Q: A tryptophan lies among leucines and tyrosines on the strands of this target, a YwqK family antitoxin from Cytophagales. A 78-residue minibinder is modelled against that surface.

Target sequence: MNVLGYIKKLVVLFFILNVYYCFAQDTTFYDAEHVRSISYLLEDGGRKIVTYYKNGNKSAVEHFKKGDLHGFATYLYPDGTIKGQEMWKNGLLHGNAKYFHPNGLIDKTGDYDRGLYTGKWEHFHPNSKMERVVYYENGLPDGPWKVYNEKGVLIQEGYYENGKEEGNWLFYTNKGRLEFEGMYEDGVRVGDWYYYDKKGRKSKLDKEDY

Starting binder: MITIFITPSTSRKPIELEELGNRKIIKVSPDPNEEQLEKVKKEAKKYVKEIKEEAKKKKEPVKIKISMSLLDLFEELL

In silico complex, binder last:
Amino acid sequence: MNVLGYIKKLVVLFFILNVYYCFAQDTTFYDAEHVRSISYLLEDGGRKIVTYYKNGNKSAVEHFKKGDLHGFATYLYPDGTIKGQEMWKNGLLHGNAKYFHPNGLIDKTGDYDRGLYTGKWEHFHPNSKMERVVYYENGLPDGPWKVYNEKGVLIQEGYYENGKEEGNWLFYTNKGRLEFEGMYEDGVRVGDWYYYDKKGRKSKLDKEDY
Amino acid sequence: MITIFITPSTSRKPIELEELGNRKIIKVSPDPNEEQLEKVKKEAKKYVKEIKEEAKKKKEPVKIKISMSLLDLFEELL
């Protein structure tokens, strides 16, 4: 083995050791050939962590300040399409979030306040039609409630107050015909409840049935 | 309602609990090695159990929310 061959082996070993050392400090692995995560120090002193599926596609991009999640976060399906987009502040979800079905269409969207659902949340069927509209306050349902089937037909509506059913509730068949209605108070059915048959004939439900 | 959040944190501790009233934040290392992971899972289960026991005494419901990046590691706690 000549001097050039010896030097070339040393250079290769040095490169391998330096690459391993670098990745071992800021990089984690599934195995020797598959990166699991990479952590980046940002100019503002924060960190960005990119996490991968074993197939090499990104699974998450997350930002940290002072050790806590802070700023924009992106989550992806194994095929690289967006799964979720979140905003974080001081380790808790804060602000708008969007989540997506595997087919790339919006699944749900709304706001967080200090980790809890707040305000209007909209849910969508995989075909992009509205599925559900819910209002939250401090993480509990509070306000109008609506549910739609995959054909865009309203099948349920009512109200929540402090996480419990309140007021008039209406339930419809999959074709949109009113089927049941009645009142809730503090999450409990009160008063008379009614059933409607296919001809629209109203009958009172027995107390035992509700 | 008591909400338990399990979130990644780049702090020096592999796991810690921060309590903000009815928000309980279990902060865990973002990508623990295998040895760390076992210890972290065990401690996380302990925190969740203790919080649930306190919540039961107060007759408060408990909800657990796991960040998306940690979901596969900790979903057994749901």

How do the two fit together?

A: The binder's first strand runs across target L116, L92, W88 and F64, while its third and fourth strands, loops and second helix add contacts nearby. All structures and changes in binding here come from computation, not measurement. Each mutant is built on and compared with the reference, meaning the best design so far, and every substitution is in the binder.

Q: What does F5D do in the first strand?

A: Computed binding goes down sharply, so the starting design remains the reference. Binder F5 rests against target L92 and G115, whereas the mutant cannot be placed reliably on the target. A likely reason is that aspartate removes a broad nonpolar surface and brings a charge that is costly to take out of water.

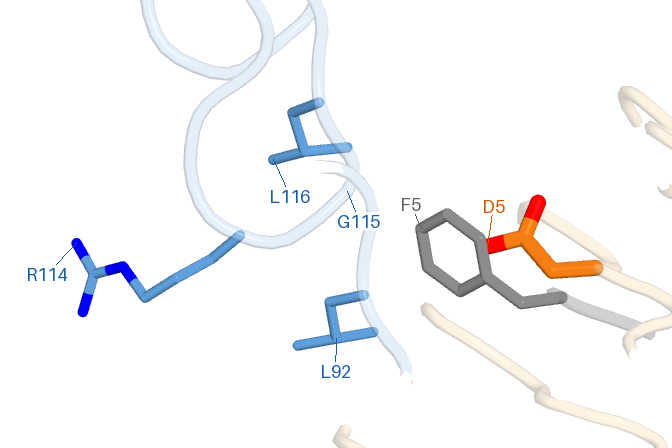
F5D near target L92, R114, G115 and L116, with the old side chain in gray, the new one in orange and target residues in blue. Here and below, any dashes link polar atoms that lie close in one sampled model; a bond that most other predictions lack is treated as absent in the text.

Q: What about F5H together with S9T in the same strand and K63Q in the fourth?

A: This mutant is favored by the calculation and becomes the reference. Binder H5 keeps a flat ring against target L92 and G115, and T9 preserves the serine's hydrogen bond to the backbone of target G67. Position 63 shifts from grazing target Y117 to grazing G139 and L140. Elsewhere, binder M1 gains contact with target G139, while binder P30 loses target I49. No single substitution can be given the credit.

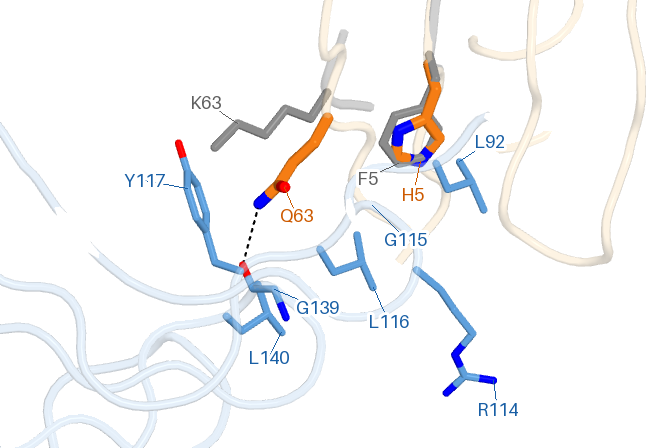
F5H and K63Q among target L92, G115, Y117, G139 and L140.

Q: How does K65Y, in the fourth strand, fare?

A: It is expected to enhance affinity and is carried forward. In the outgoing reference the lysine lies against target G115; the tyrosine instead meets target Y117. Pairing two aromatic side chains plausibly accounts for the gain, even though binder D31 loses its hydrogen bond to target T28.

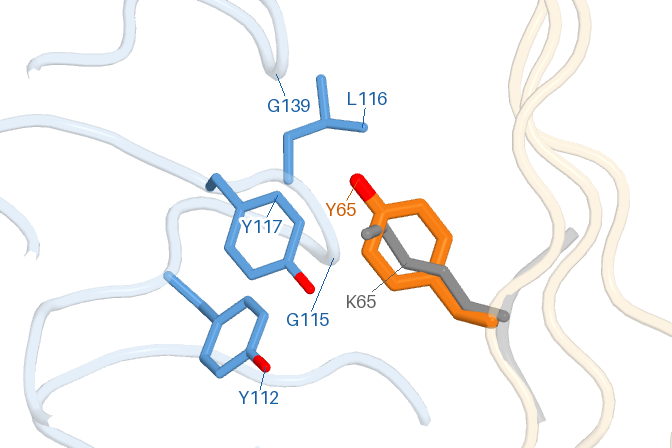
K65Y beside target Y112, G115, L116, Y117 and G139.

Q: And H5I with T9S, both in the first strand?

A: The pair is computed to be unfavorable and is dropped. Isoleucine only brushes target L92 and G115, where histidine sits snugly, while serine retains the hydrogen bond to target G67. Binder T7 also comes away from target W88, although binder P30 regains target I49. A branched side chain may fit position 5 less well than a ring, but its effect is not separated from that of T9S.

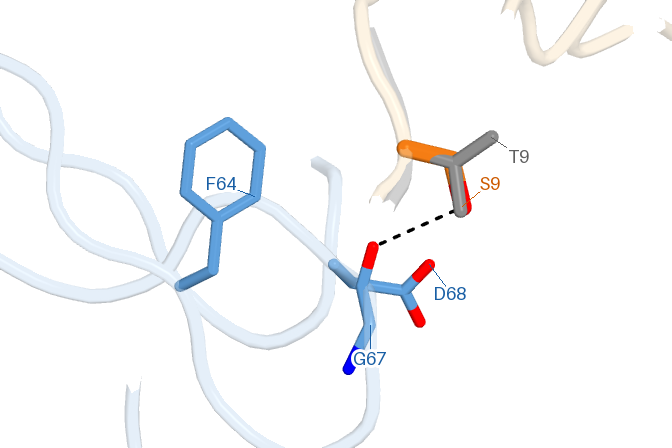
T9S next to target F64, G67 and D68.

Q: What happens with T3I in the first strand and T10G in the following loop?

A: The mutant is expected to be a much weaker binder, and the reference stands. Binder T3 normally touches target L116, while T10 contacts target R47 and F64 and shares a backbone hydrogen bond with G67. No dependable bound arrangement emerges for the mutant. Glycine could loosen the loop as well as remove its side-chain contacts, though T3I may also contribute.

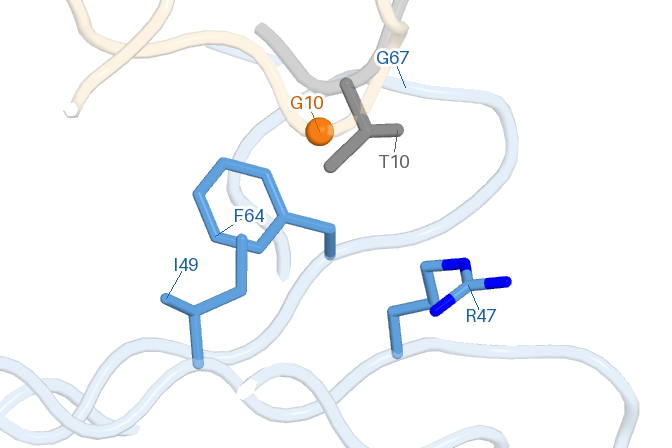
T10G with target R47, I49, F64 and G67.

Q: Suppose P8V in the first strand, Q63W in the fourth and M68A in the second helix come together?

A: They are strongly disfavored by the calculation, and none is kept. Binder P8 contacts target F64 and L69, but valine reaches only F64. Binder Q63, which in this reference hydrogen-bonds to the backbone of target G139, gives way to a tryptophan that merely skims target G115 and Y117. Binder M68 spans target Y75, K83 and Y99, whereas alanine retains only Y75. Binder S67 loses target W88 too. The interface thins in several places, so the blame cannot be divided.

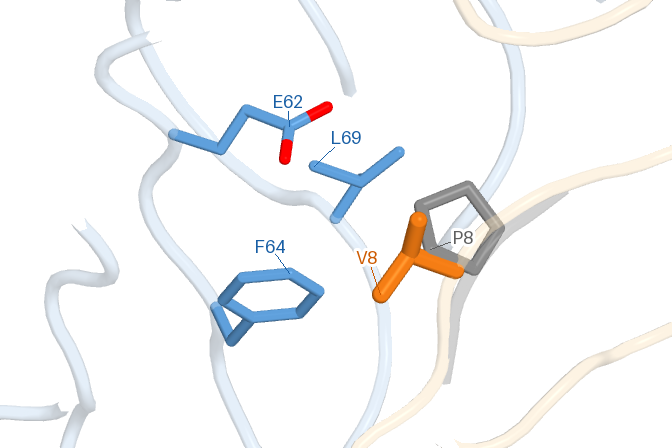
P8V near target E62, F64 and L69.

Q: What does S69G do in the second helix?

A: Computed binding stays about level, and the reference keeps serine. Its hydroxyl hydrogen-bonds to target E62, while glycine has only a faint contact with target Y75. That bond seems to add little, perhaps because water can serve the glutamate equally well.

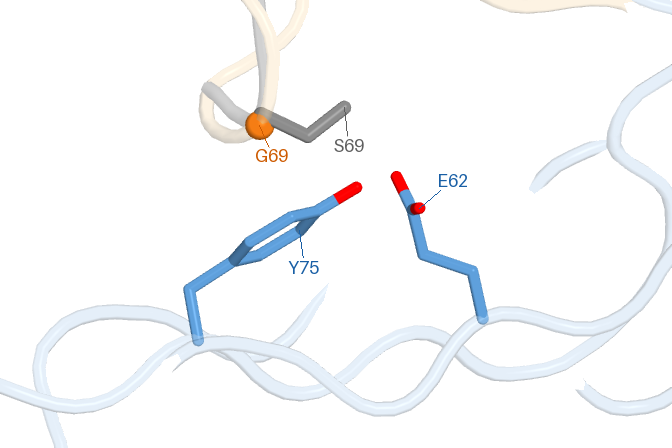
S69G beside target E62 and Y75.

Q: How about replacing two loop prolines, with P30K and P32L?

A: Computed binding goes up, making this mutant the reference. Binder P30 has no lasting contact, but K30 lies along target I49 and F64 and forms a salt bridge with E62. Lysine suits such a patch, having a hydrocarbon stem and a charged tip. Binder P32 grazes target R36, whereas L32 has no consistent partner, and binder Y65 picks up target L116. The contacts point to K30, although removing either proline might also help the loop settle.

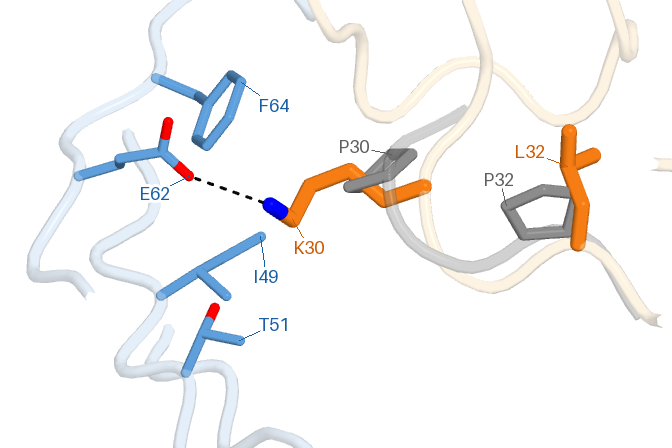
P30K and P32L with target I49, T51, E62 and F64.

Q: What follows from K30Q?

A: Expected affinity is about the same, so K30 stays. Glutamine gives up the salt bridge to target E62 but still covers target I49 and F64. This suggests that reaching the nonpolar patch matters more than carrying a charge.

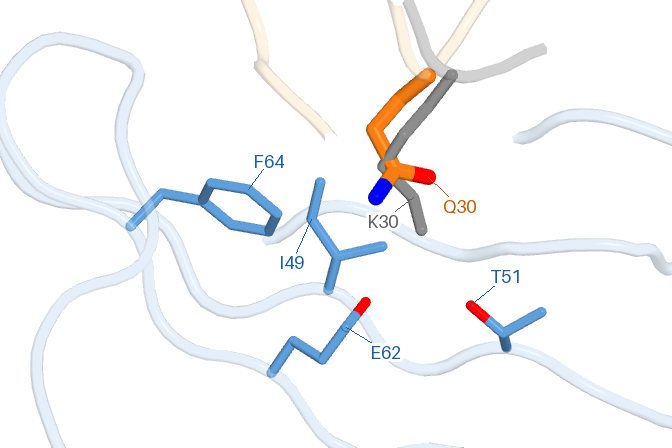
K30Q near target I49, T51, E62 and F64.

Q: And D31E, next door in that loop?

A: The calculation shows no real preference, and D31 is retained. By now the aspartate only brushes target T28, R36 and S37, and glutamate makes no persistent contact. There appears to be little to lose at this edge.

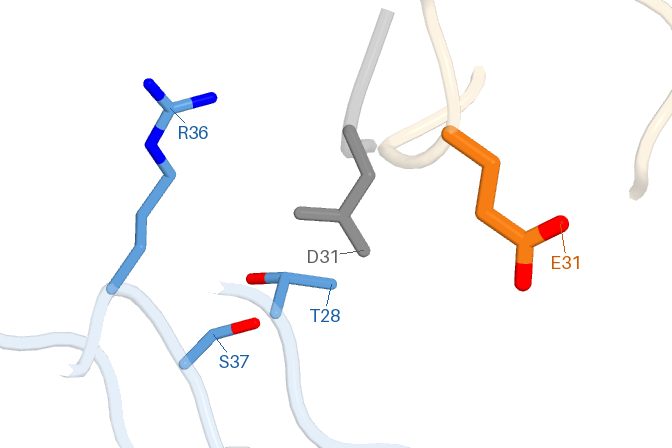
D31E with target T28, R36 and S37.

Q: What is the effect of T3A in the first strand?

A: It is computed to be roughly neutral and is not adopted. Alanine has less contact with target L116 than threonine does, but binder M1 now rests on that leucine, which may compensate.

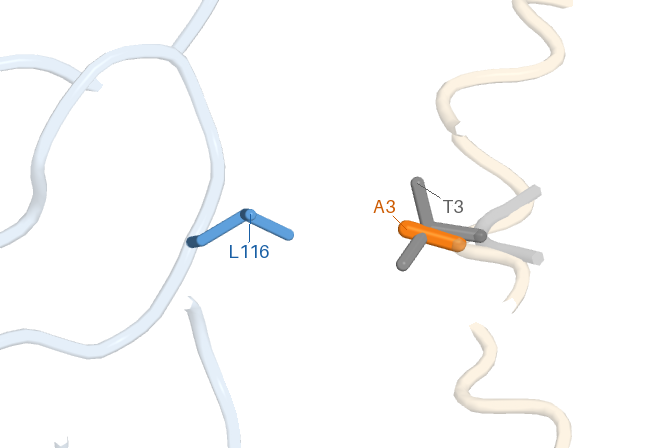
T3A beside target L116.

Q: How does S69A compare in the second helix?

A: Computed binding hardly moves, leaving the reference as it is. Alanine cannot make serine's hydrogen bond to target E62, and only lightly touches E62 and Y75. As with glycine, the hydroxyl looks dispensable.

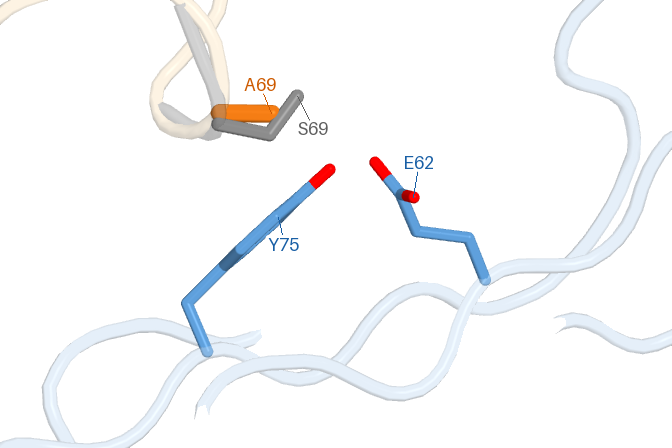
S69A next to target E62 and Y75.

Q: What about T7D in the first strand?

A: It is expected to reduce affinity, so T7 remains. Both side chains contact target W88, but in the mutant binder H5 and I25 lose target L92, and binder S67 loses W88. A new contact between binder M68 and target G84 does not make up for this. A carboxylate beside the tryptophan ring probably unsettles the surrounding nonpolar packing.

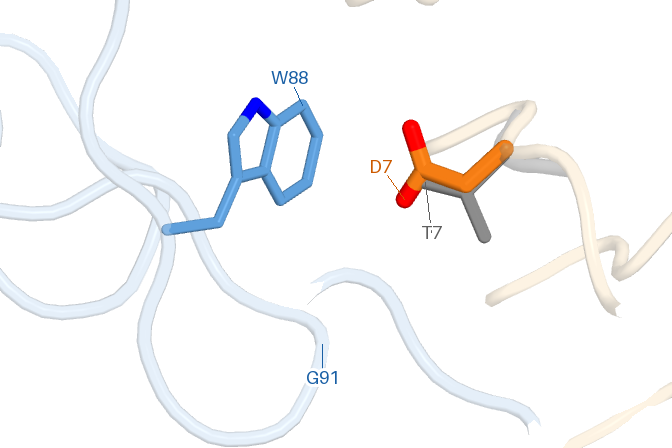
T7D near target W88 and G91.

Q: What does S67Y do in the loop before the second helix?

A: It is computed to be highly unfavorable and is discarded. Serine simply rests against target W88. Tyrosine keeps that contact, adds target L69 and Y75, and hydrogen-bonds to E62 and Y75, while binder M68 loses target E86. These contacts do not explain so large a drop. Crowding by the bulky ring is one possibility.

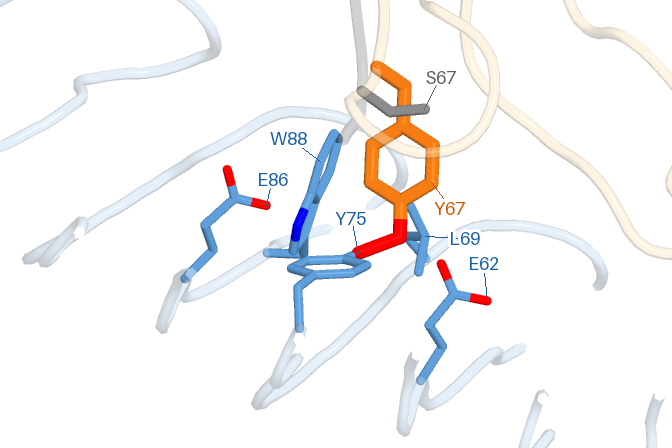
S67Y among target E62, L69, Y75, E86 and W88.

Q: And the loop substitutions T10S, D31S and S67D together?

A: Computed binding goes down steeply, and the reference is unchanged. The mutant has no trustworthy placement to compare. In the reference, binder T10 holds target F64 and the G67 backbone, binder D31 is peripheral, and binder S67 meets target W88. Losing threonine's methyl group or putting a charge by the tryptophan could each hurt, but neither is examined alone.

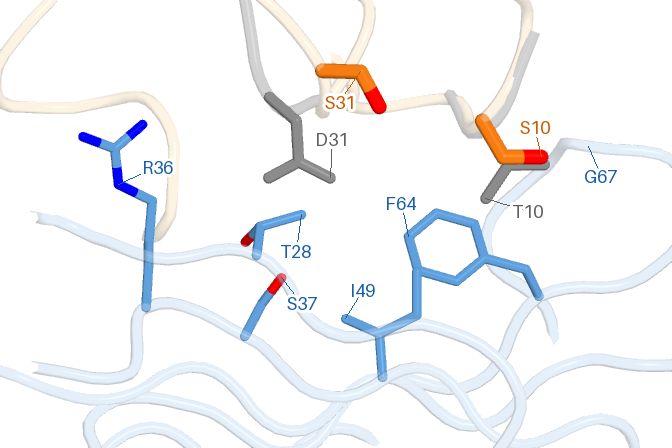
T10S and D31S laid onto the earlier design's pose, with target T28, R36, S37, I49, F64 and G67.

Q: How does R23E fare in the third strand?

A: It is disfavored by the calculation, so arginine stays. Binder R23 hydrogen-bonds to the backbone of target R114, despite the nearby like charge. Glutamate trades that bond for a salt bridge with R114, and binder M68 gains target G84. The backbone bond may be worth more than the charge pairing, which water can screen.

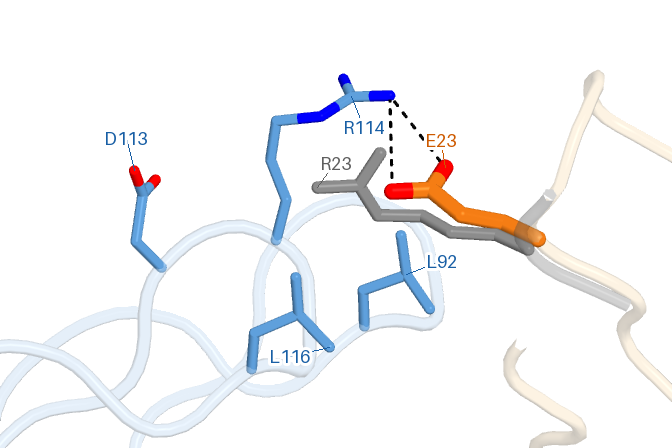
R23E beside target L92, D113, R114 and L116.

Q: What happens when R23I is combined with S67I and S69R?

A: This mutant is expected to be a far weaker binder and is set aside. Binder I23 contacts target L92 in place of the bond to the R114 backbone. Binder I67 touches target Y75 as well as W88, and binder R69 replaces the hydrogen bond to target E62 with a salt bridge while also meeting Y75. Meanwhile, binder Q63 loses its bond to target G139, and binder M68 loses target E86. Lost bonds to the backbone and extra bulk around position 67 are both plausible causes.

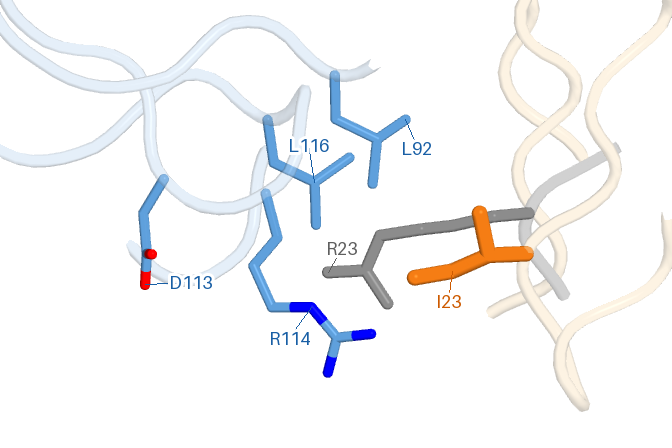
R23I near target L92, D113, R114 and L116.

Q: Which design comes out best overall?

A: The one carrying F5H, S9T, P30K, P32L, K63Q and K65Y, which is expected to be a much stronger binder than the start and has a confidently predicted interface.

Final binder: MITIHITPTTSRKPIELEELGNRKIIKVSKDLNEEQLEKVKKEAKKYVKEIKEEAKKKKEPVQIYISMSLLDLFEELL

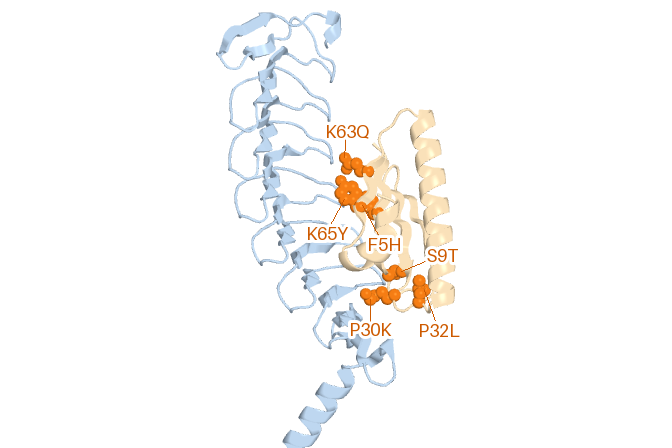
The whole final complex, with the target in pale blue, the binder in pale orange and side chains that differ from the start as orange spheres.

Q: What does this target want from a binder?

A: The predictions favor a flat ring at binder position 5 against target L92 and G115, and tyrosine at 65 against target Y112, L116 and Y117. At binder position 30 they favor a long side chain, lysine or glutamine, over target I49 and F64. Beside target W88 they prefer small, uncharged residues, binder T7 and S67.

They also favor keeping hydrogen bonds to the target backbone: binder R23 to R114 and, on less direct evidence, T9 and T10 to G67 and Q63 to G139. Binder P8 and the long, nonpolar M68 look worth retaining, though they are only changed together. Binder positions 3, 31 and 69 tolerate modest substitutions.

The calculations argue against aspartate at binder position 5 or 7, bulk at 67 and charge reversal at 23, even where the new side chain adds contacts or a salt bridge.